Redesigning a minibinder for a thioredoxin family protein

The binder covers a largely helical surface on a thioredoxin family protein from an Acidobacteriota bacterium, where aromatic side chains lie among charged ones and loops line the edges. The binder has 88 residues and presents mainly its first helix. All structures and binding effects here are computed, not measured.

Target sequence: MRTTRIVAAVLMLISGLAIAQQAQPFSKDQVSSKLRELYPDNADAKKEIAEALDAAAKDHKHLLLVFGANWCFDCFALDYRFHQPAIQPIVDKNYHVLHVDIGRNDKNQDLVKKYNIPIEKGIPSLAVLDSKGHTLYTTGEFESARSTDPQVIVKFLDTWKPKQS

Starting binder: GYPLSELEYDPNMSRDELLMMLYFMARHAESAEEFEAKIEEMAEKSGDPGFLERVLNFLELIAEAYPDLGKSPILKAVIEFVKKKIAQ

Structure prediction before any mutation:
Amino acid sequence: MRTTRIVAAVLMLISGLAIAQQAQPFSKDQVSSKLRELYPDNADAKKEIAEALDAAAKDHKHLLLVFGANWCFDCFALDYRFHQPAIQPIVDKNYHVLHVDIGRNDKNQDLVKKYNIPIEKGIPSLAVLDSKGHTLYTTGEFESARSTDPQVIVKFLDTWKPKQS
Amino acid sequence: GYPLSELEYDPNMSRDELLMMLYFMARHAESAEEFEAKIEEMAEKSGDPGFLERVLNFLELIAEAYPDLGKSPILKAVIEFVKKKIAQ
């Protein structure tokens, strides 16, 4: 069971599942399931937003809310772009990224309404918040992230990053 | 789940779009057999004799860039499958 410690560490990072599974080997099906959880099913989005706003105030970042779902190809395409070597430093320096699950338009709809998230244009739909929770920008333009020019993504991130002062 | 048979492959998609599709497949494949079957379907529809070599290069990039995917038994098996198909 060569992967047991790696699986346990991954599950501990994903909350209480690590406690429930610390005694057994990590199965192939459990590894596959965790690989597709860009939007963790048991996340408390309100709590995560509050914690991220506190962190953003301390490290002078903005909060980037990415509304989407694990069935959404373009949501994973955008995540892939955020991890590319040319883009990831801009994201890591300037933003706390939070993925907010909308399920099948049946989860976190109060947050969709609160931040005026344009999910009717498609997902992923984004909001940029300052560290005080003010909405600076919302966009549905990355619903086609799979075919979006990476320079458009860079321009978006550069435009809405915190200003140096 | 997310059955890979539901993904639409467009032979005219860009290399970047193919890379992102392979990344999505690596995240969602429930078995090596499902992933391999989709790659074979894509290769047939592509009609490009270089398609499998491009797929191999992209899968290896994905496995290197994402440690969790690099450890995936499914992705490892699929990479070996594609290598064998190229060698034929």

Each mutant carries one substitution in the running best, which is initially the starting binder.

What does M20L do to the interaction with the target?

Prediction: It loosens it greatly. Met20, on the binder's first helix, lies against target Ala77, Tyr80, Arg81 and Arg146, whereas the mutant has no reliable placement. Leucine is also hydrophobic, but its shorter, branched shape may fit poorly as this particular design sits.

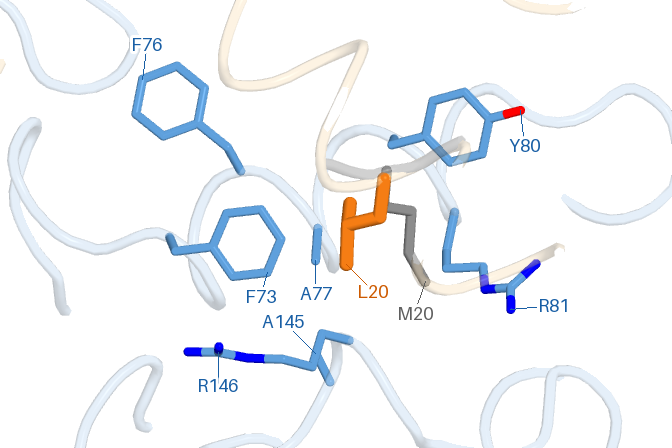
M20L overlaid on the earlier pose near target Ala77, Tyr80, Arg81 and Arg146, with the old side chain gray, the new one orange and target residues blue. Dashes in these pictures mark polar contacts in a single prediction; some don't hold up in repeat predictions, and the text doesn't count them.

Is the Y2A mutant worse at binding than the running best?

Prediction: Yes, far worse. Tyr2, in the binder's opening loop, rests on target Trp71. Alanine removes the ring, and no convincing complex emerges, suggesting that this aromatic pairing holds down one edge of the interface.

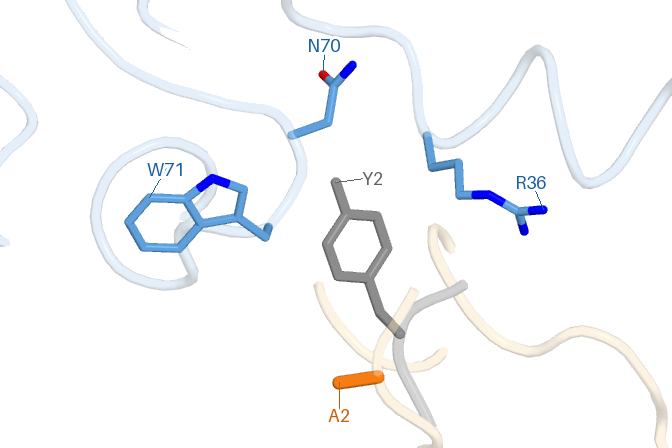
Y2A overlaid on the earlier pose near target Arg36, Asn70 and Trp71.

Does F24M leave binding better or worse?

Prediction: Worse. Phe24, on the binder's first helix, meets target Phe73 and Phe76; with methionine, the binder's position becomes uncertain. A flexible chain probably matches these rings less well than a flat, rigid ring does.

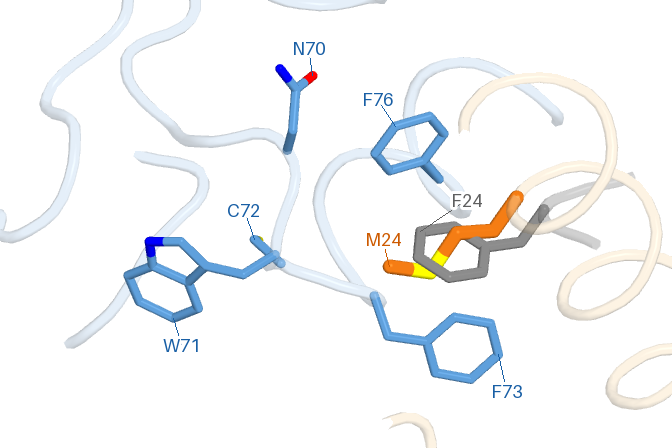
F24M beside target Trp71, Phe73 and Phe76.

Does the Y23R mutant outperform the running best?

Prediction: No, it falls far short. The binder's Tyr23 lies against target Phe76 and Tyr80 and hydrogen bonds to target Asp79. Arginine could in principle pair with that aspartate, but the mutant finds no dependable pose. The site seems to need the ring as well as a polar tip.

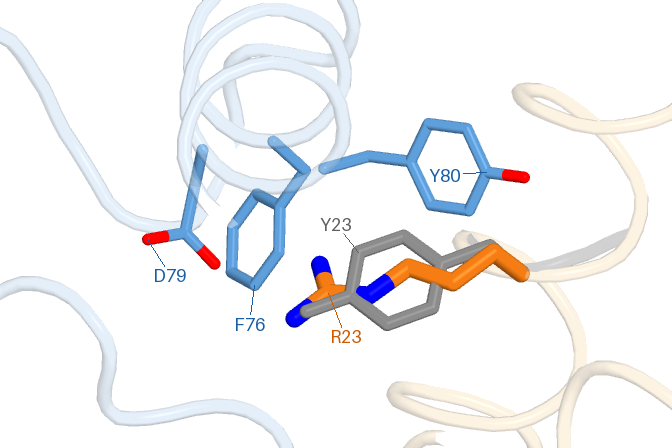
Y23R overlaid on the earlier pose near target Phe76, Asp79 and Tyr80.

How does M20W affect the interaction?

Prediction: It weakens it sharply, leaving no well-defined complex. Tryptophan's double ring is probably too bulky for the space that the binder's Met20 fills between target Ala77, Tyr80 and the neighboring arginines.

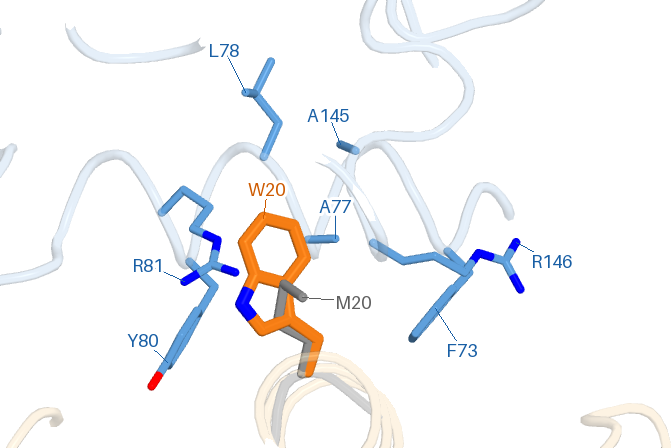
M20W overlaid on the earlier pose near target Phe73, Ala77, Tyr80 and Arg146.

Is the A26E mutant a poorer binder than the running best?

Prediction: No, they are comparable. Ala26, on the binder's first helix, only grazes target Leu35, and glutamate finds no lasting partner. The binder shifts: its Arg27 gains contact with target Arg36 while its His28 loses it, and contacts with target Ser32 and Leu35 lapse. The substitution is not kept.

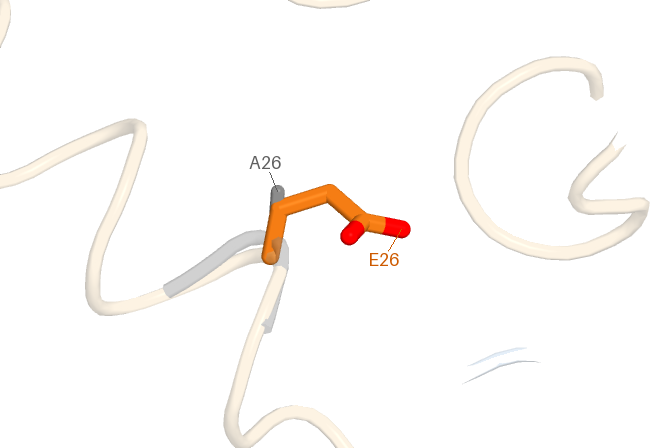
A26E, with the old binder overlaid on the new pose and no target residue close enough to draw.

Is binding better or worse with L61K?

Prediction: Much better, and this mutant becomes the running best. Neither leucine nor lysine at this third-helix position touches the target steadily, so the effect is presumably indirect. The binder's Phe24 now reaches target Trp71, and its Arg27 and Asp68 hydrogen bond to the backbone of target Arg36. Some contacts with target Ser32, Leu35 and Arg36 disappear. Lysine may alter how the binder's helices settle, but the contacts do not establish a cause.

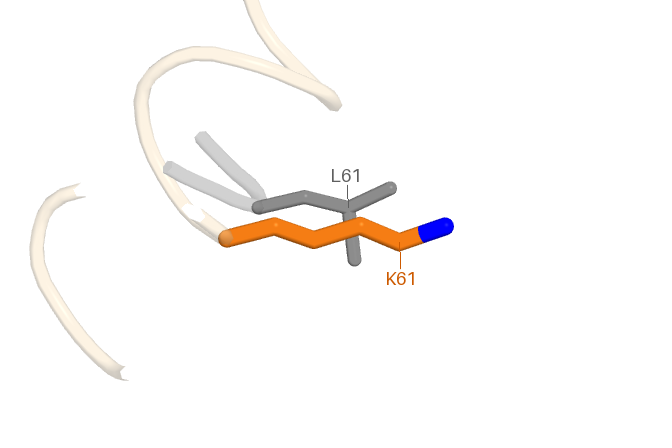
L61K, with no target residue close enough to draw.

Does the D16E mutant bind better than the running best?

Prediction: No, it does far worse. Asp16, on the binder's first helix, forms a salt bridge with target Arg81, and so does glutamate. The contacts therefore leave the loss unexplained, though the longer side chain may make the pairing less favorable.

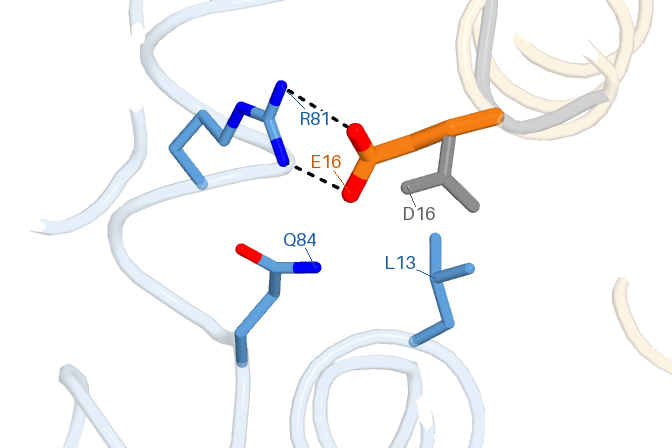
D16E near target Leu13, Arg81 and Gln84, with the old binder overlaid on the new pose.

What does E33W do to the interaction?

Prediction: It loosens it. Position 33, on the binder's second helix, has no persistent target contact with either residue, yet the binder's Phe24 loses touch with target Trp71. Replacing a charge with a large ring may disturb the interface from a distance, by a route that is unclear.

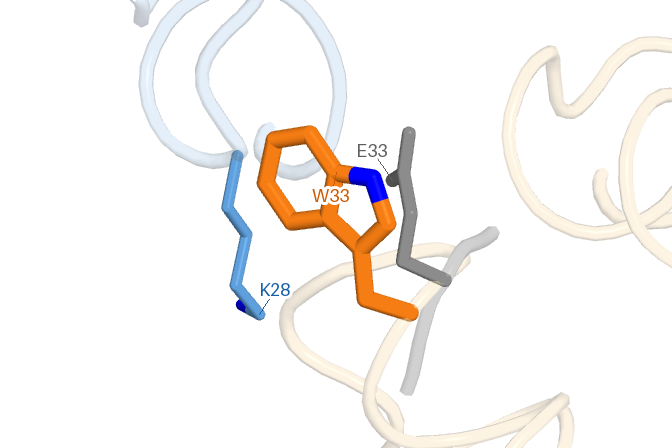
E33W near target Lys28.

Is M20L, now made alongside Lys61, worse at binding than the running best?

Prediction: No, it is better, and it is carried forward. Leu20 touches the same target residues as methionine: Ala77, Tyr80, Arg81 and Arg146. The pose shifts, giving the binder's Tyr66 a hydrogen bond to the backbone of target Asp79, while its Phe24 lets go of target Trp71 and its Asp68 loses the bond to target Arg36. The same substitution fared very badly in the starting design, so leucine's fit appears to depend on the arrangement that comes with L61K.

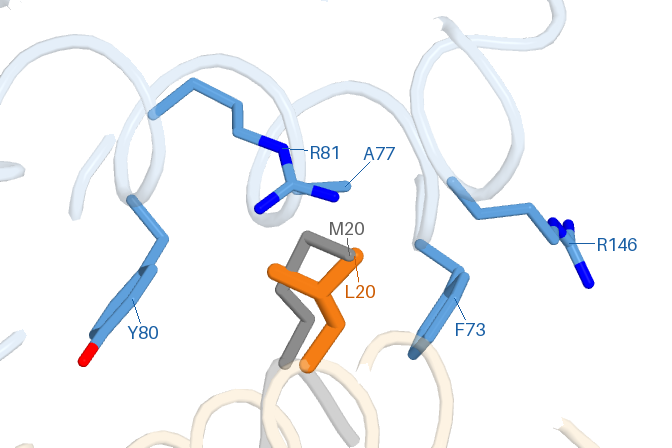
M20L among target Phe73, Ala77, Tyr80, Arg81 and Arg146.

Does R27E leave binding better or worse?

Prediction: Far worse, with no credible docking. Arg27, on the binder's first helix, hydrogen bonds to the backbone of target Arg36 and leans on target Phe76. Glutamate's side chain cannot donate a hydrogen bond, and its negative charge is probably repelled by nearby target Asp79.

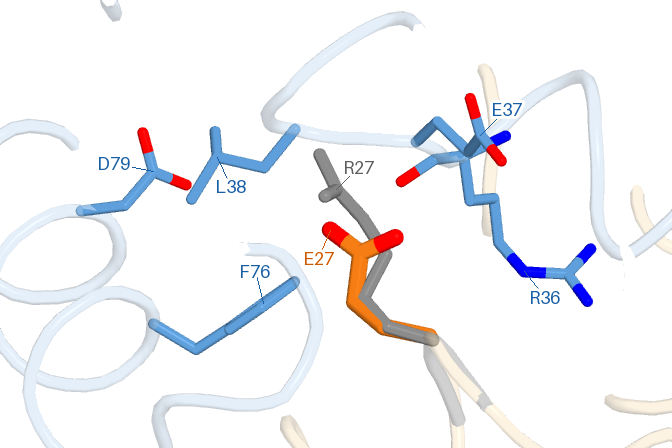
R27E overlaid on the earlier pose near target Arg36, Glu37, Phe76 and Asp79.

Does the L20W mutant outperform the running best?

Prediction: No, it underperforms badly. The snug seat of the binder's Leu20 by target Ala77 and Tyr80 gives way to an unresolved pose. Tryptophan has now fared poorly here in both backgrounds, which points to limited room.

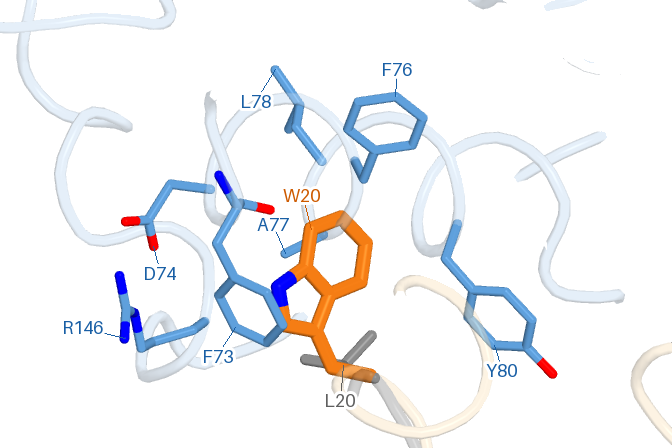
L20W overlaid on the earlier pose near target Phe73, Ala77, Tyr80 and Arg146.

What effect does D16A have on the interaction?

Prediction: It loosens it greatly. Alanine cannot form the salt bridge that the binder's Asp16 makes with target Arg81, and no reliable complex is found. Together with D16E, this suggests that both the charge and the short reach of aspartate matter.

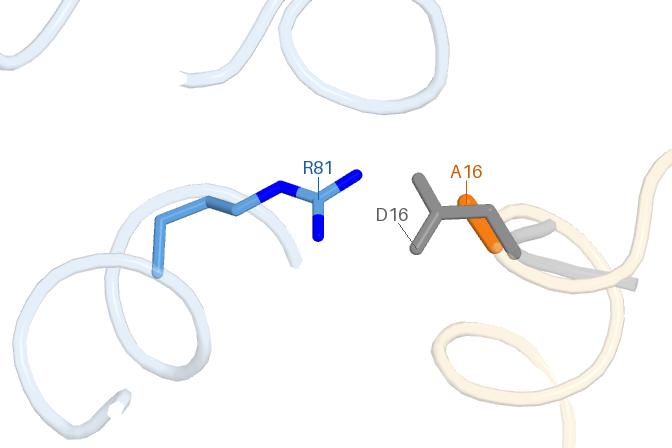
D16A overlaid on the earlier pose near target Arg81.

Is the L20P mutant worse at binding than the running best?

Prediction: Yes, by a wide margin. Proline still touches target Ala77 and Tyr80 but misses target Arg81 and Arg146. As the binder shifts, its Asp16 trades the salt bridge with target Arg81 for a backbone hydrogen bond, and its Tyr66 loses hydrogen bonds to target Asp79 and His83. Proline is small and lacks the backbone NH a helix relies on, so it likely both underfills the site and distorts the helix.

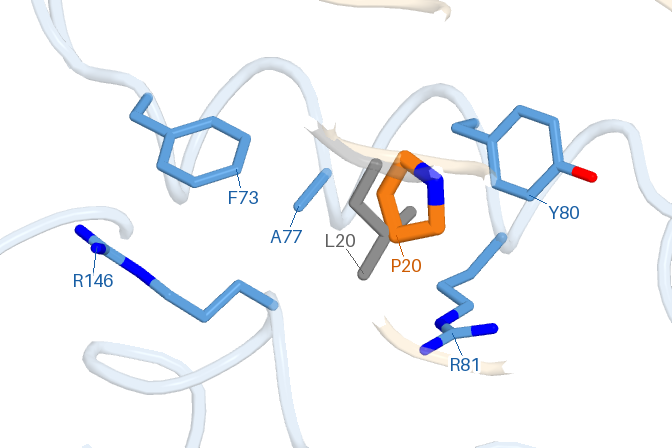
L20P beside target Ala77, Tyr80, Arg81 and Arg146.

Is binding better or worse with Y66R?

Prediction: Better, so this becomes the running best. Tyr66, in a binder loop, hydrogen bonds to target Asp79 and His83 and lies against target Tyr80 and His83. Arginine stays against His83 and forms a salt bridge with Asp79, while the binder's Ala65 picks up contact with Tyr80. The charge pairing plausibly outweighs the lost ring, whose packing is partly replaced here.

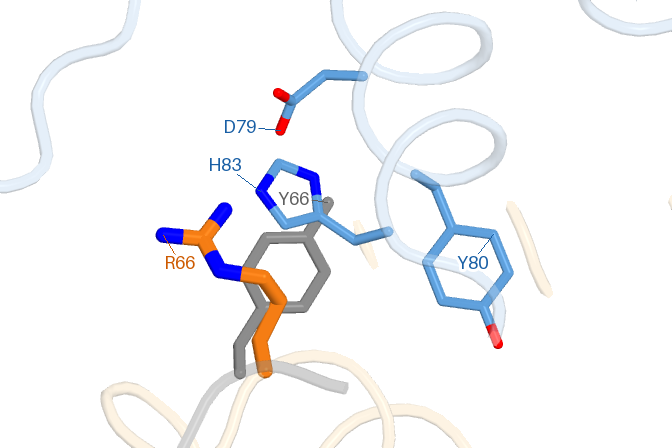
Y66R beside target Asp79, Tyr80 and His83.

Does the R27L mutant outperform the running best?

Prediction: No, it does far worse. By now the binder's Arg27 also forms a salt bridge with target Asp79. Leucine touches target Leu35 and Phe76 and has a backbone hydrogen bond to target Arg36, but cannot pair with a charge. The binder's Met21 also loses target Phe73, and its His28 loses a hydrogen bond to target Asn70. New contacts with target Arg36 and Arg146 apparently do not compensate. As with R27E, a long, positive side chain seems to be what is missing.

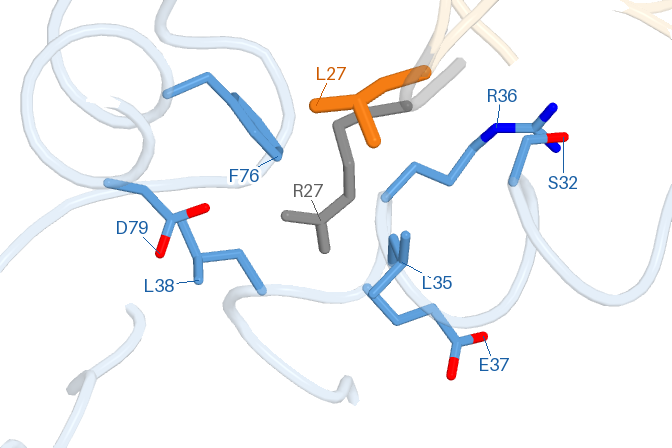
R27L near target Leu35, Arg36, Phe76 and Asp79.

The best design overall combines L61K, M20L and Y66R. It is predicted to bind far better than the starting binder, with a confidently modelled interface.

Final binder: GYPLSELEYDPNMSRDELLLMLYFMARHAESAEEFEAKIEEMAEKSGDPGFLERVLNFLEKIAEARPDLGKSPILKAVIEFVKKKIAQ

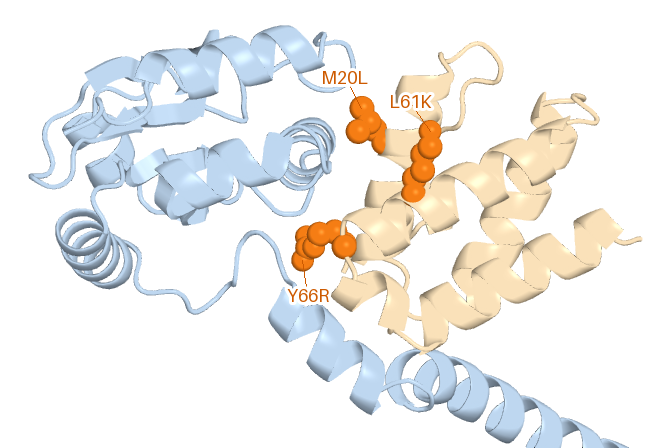
The final complex, with the target pale blue, the binder pale orange and side chains that differ from the start as orange spheres.

What does this target want from a binder?

The predictions favor a helix that covers target Phe73, Phe76, Ala77 and Tyr80 with well-fitted hydrophobic side chains. On the binder, that means a medium-sized aliphatic residue at 20 (leucine, once Lys61 is present), tyrosine at 23 and phenylalanine at 24, with Tyr2 resting on target Trp71. The binder's Leu19, Met21, His28 and Ala65 add contacts but were not varied.

Around this core, the predictions favor complementary charges: a short acidic residue at binder position 16 for target Arg81, and arginines at binder positions 27 and 66 for target Asp79. Lysine at 61 appears to help without steadily touching the target.

They disfavor tryptophan or proline at binder position 20, losing the rings at 2, 23 or 24, lengthening or removing the acid at 16, an acidic or aliphatic residue at 27, and tryptophan at 33.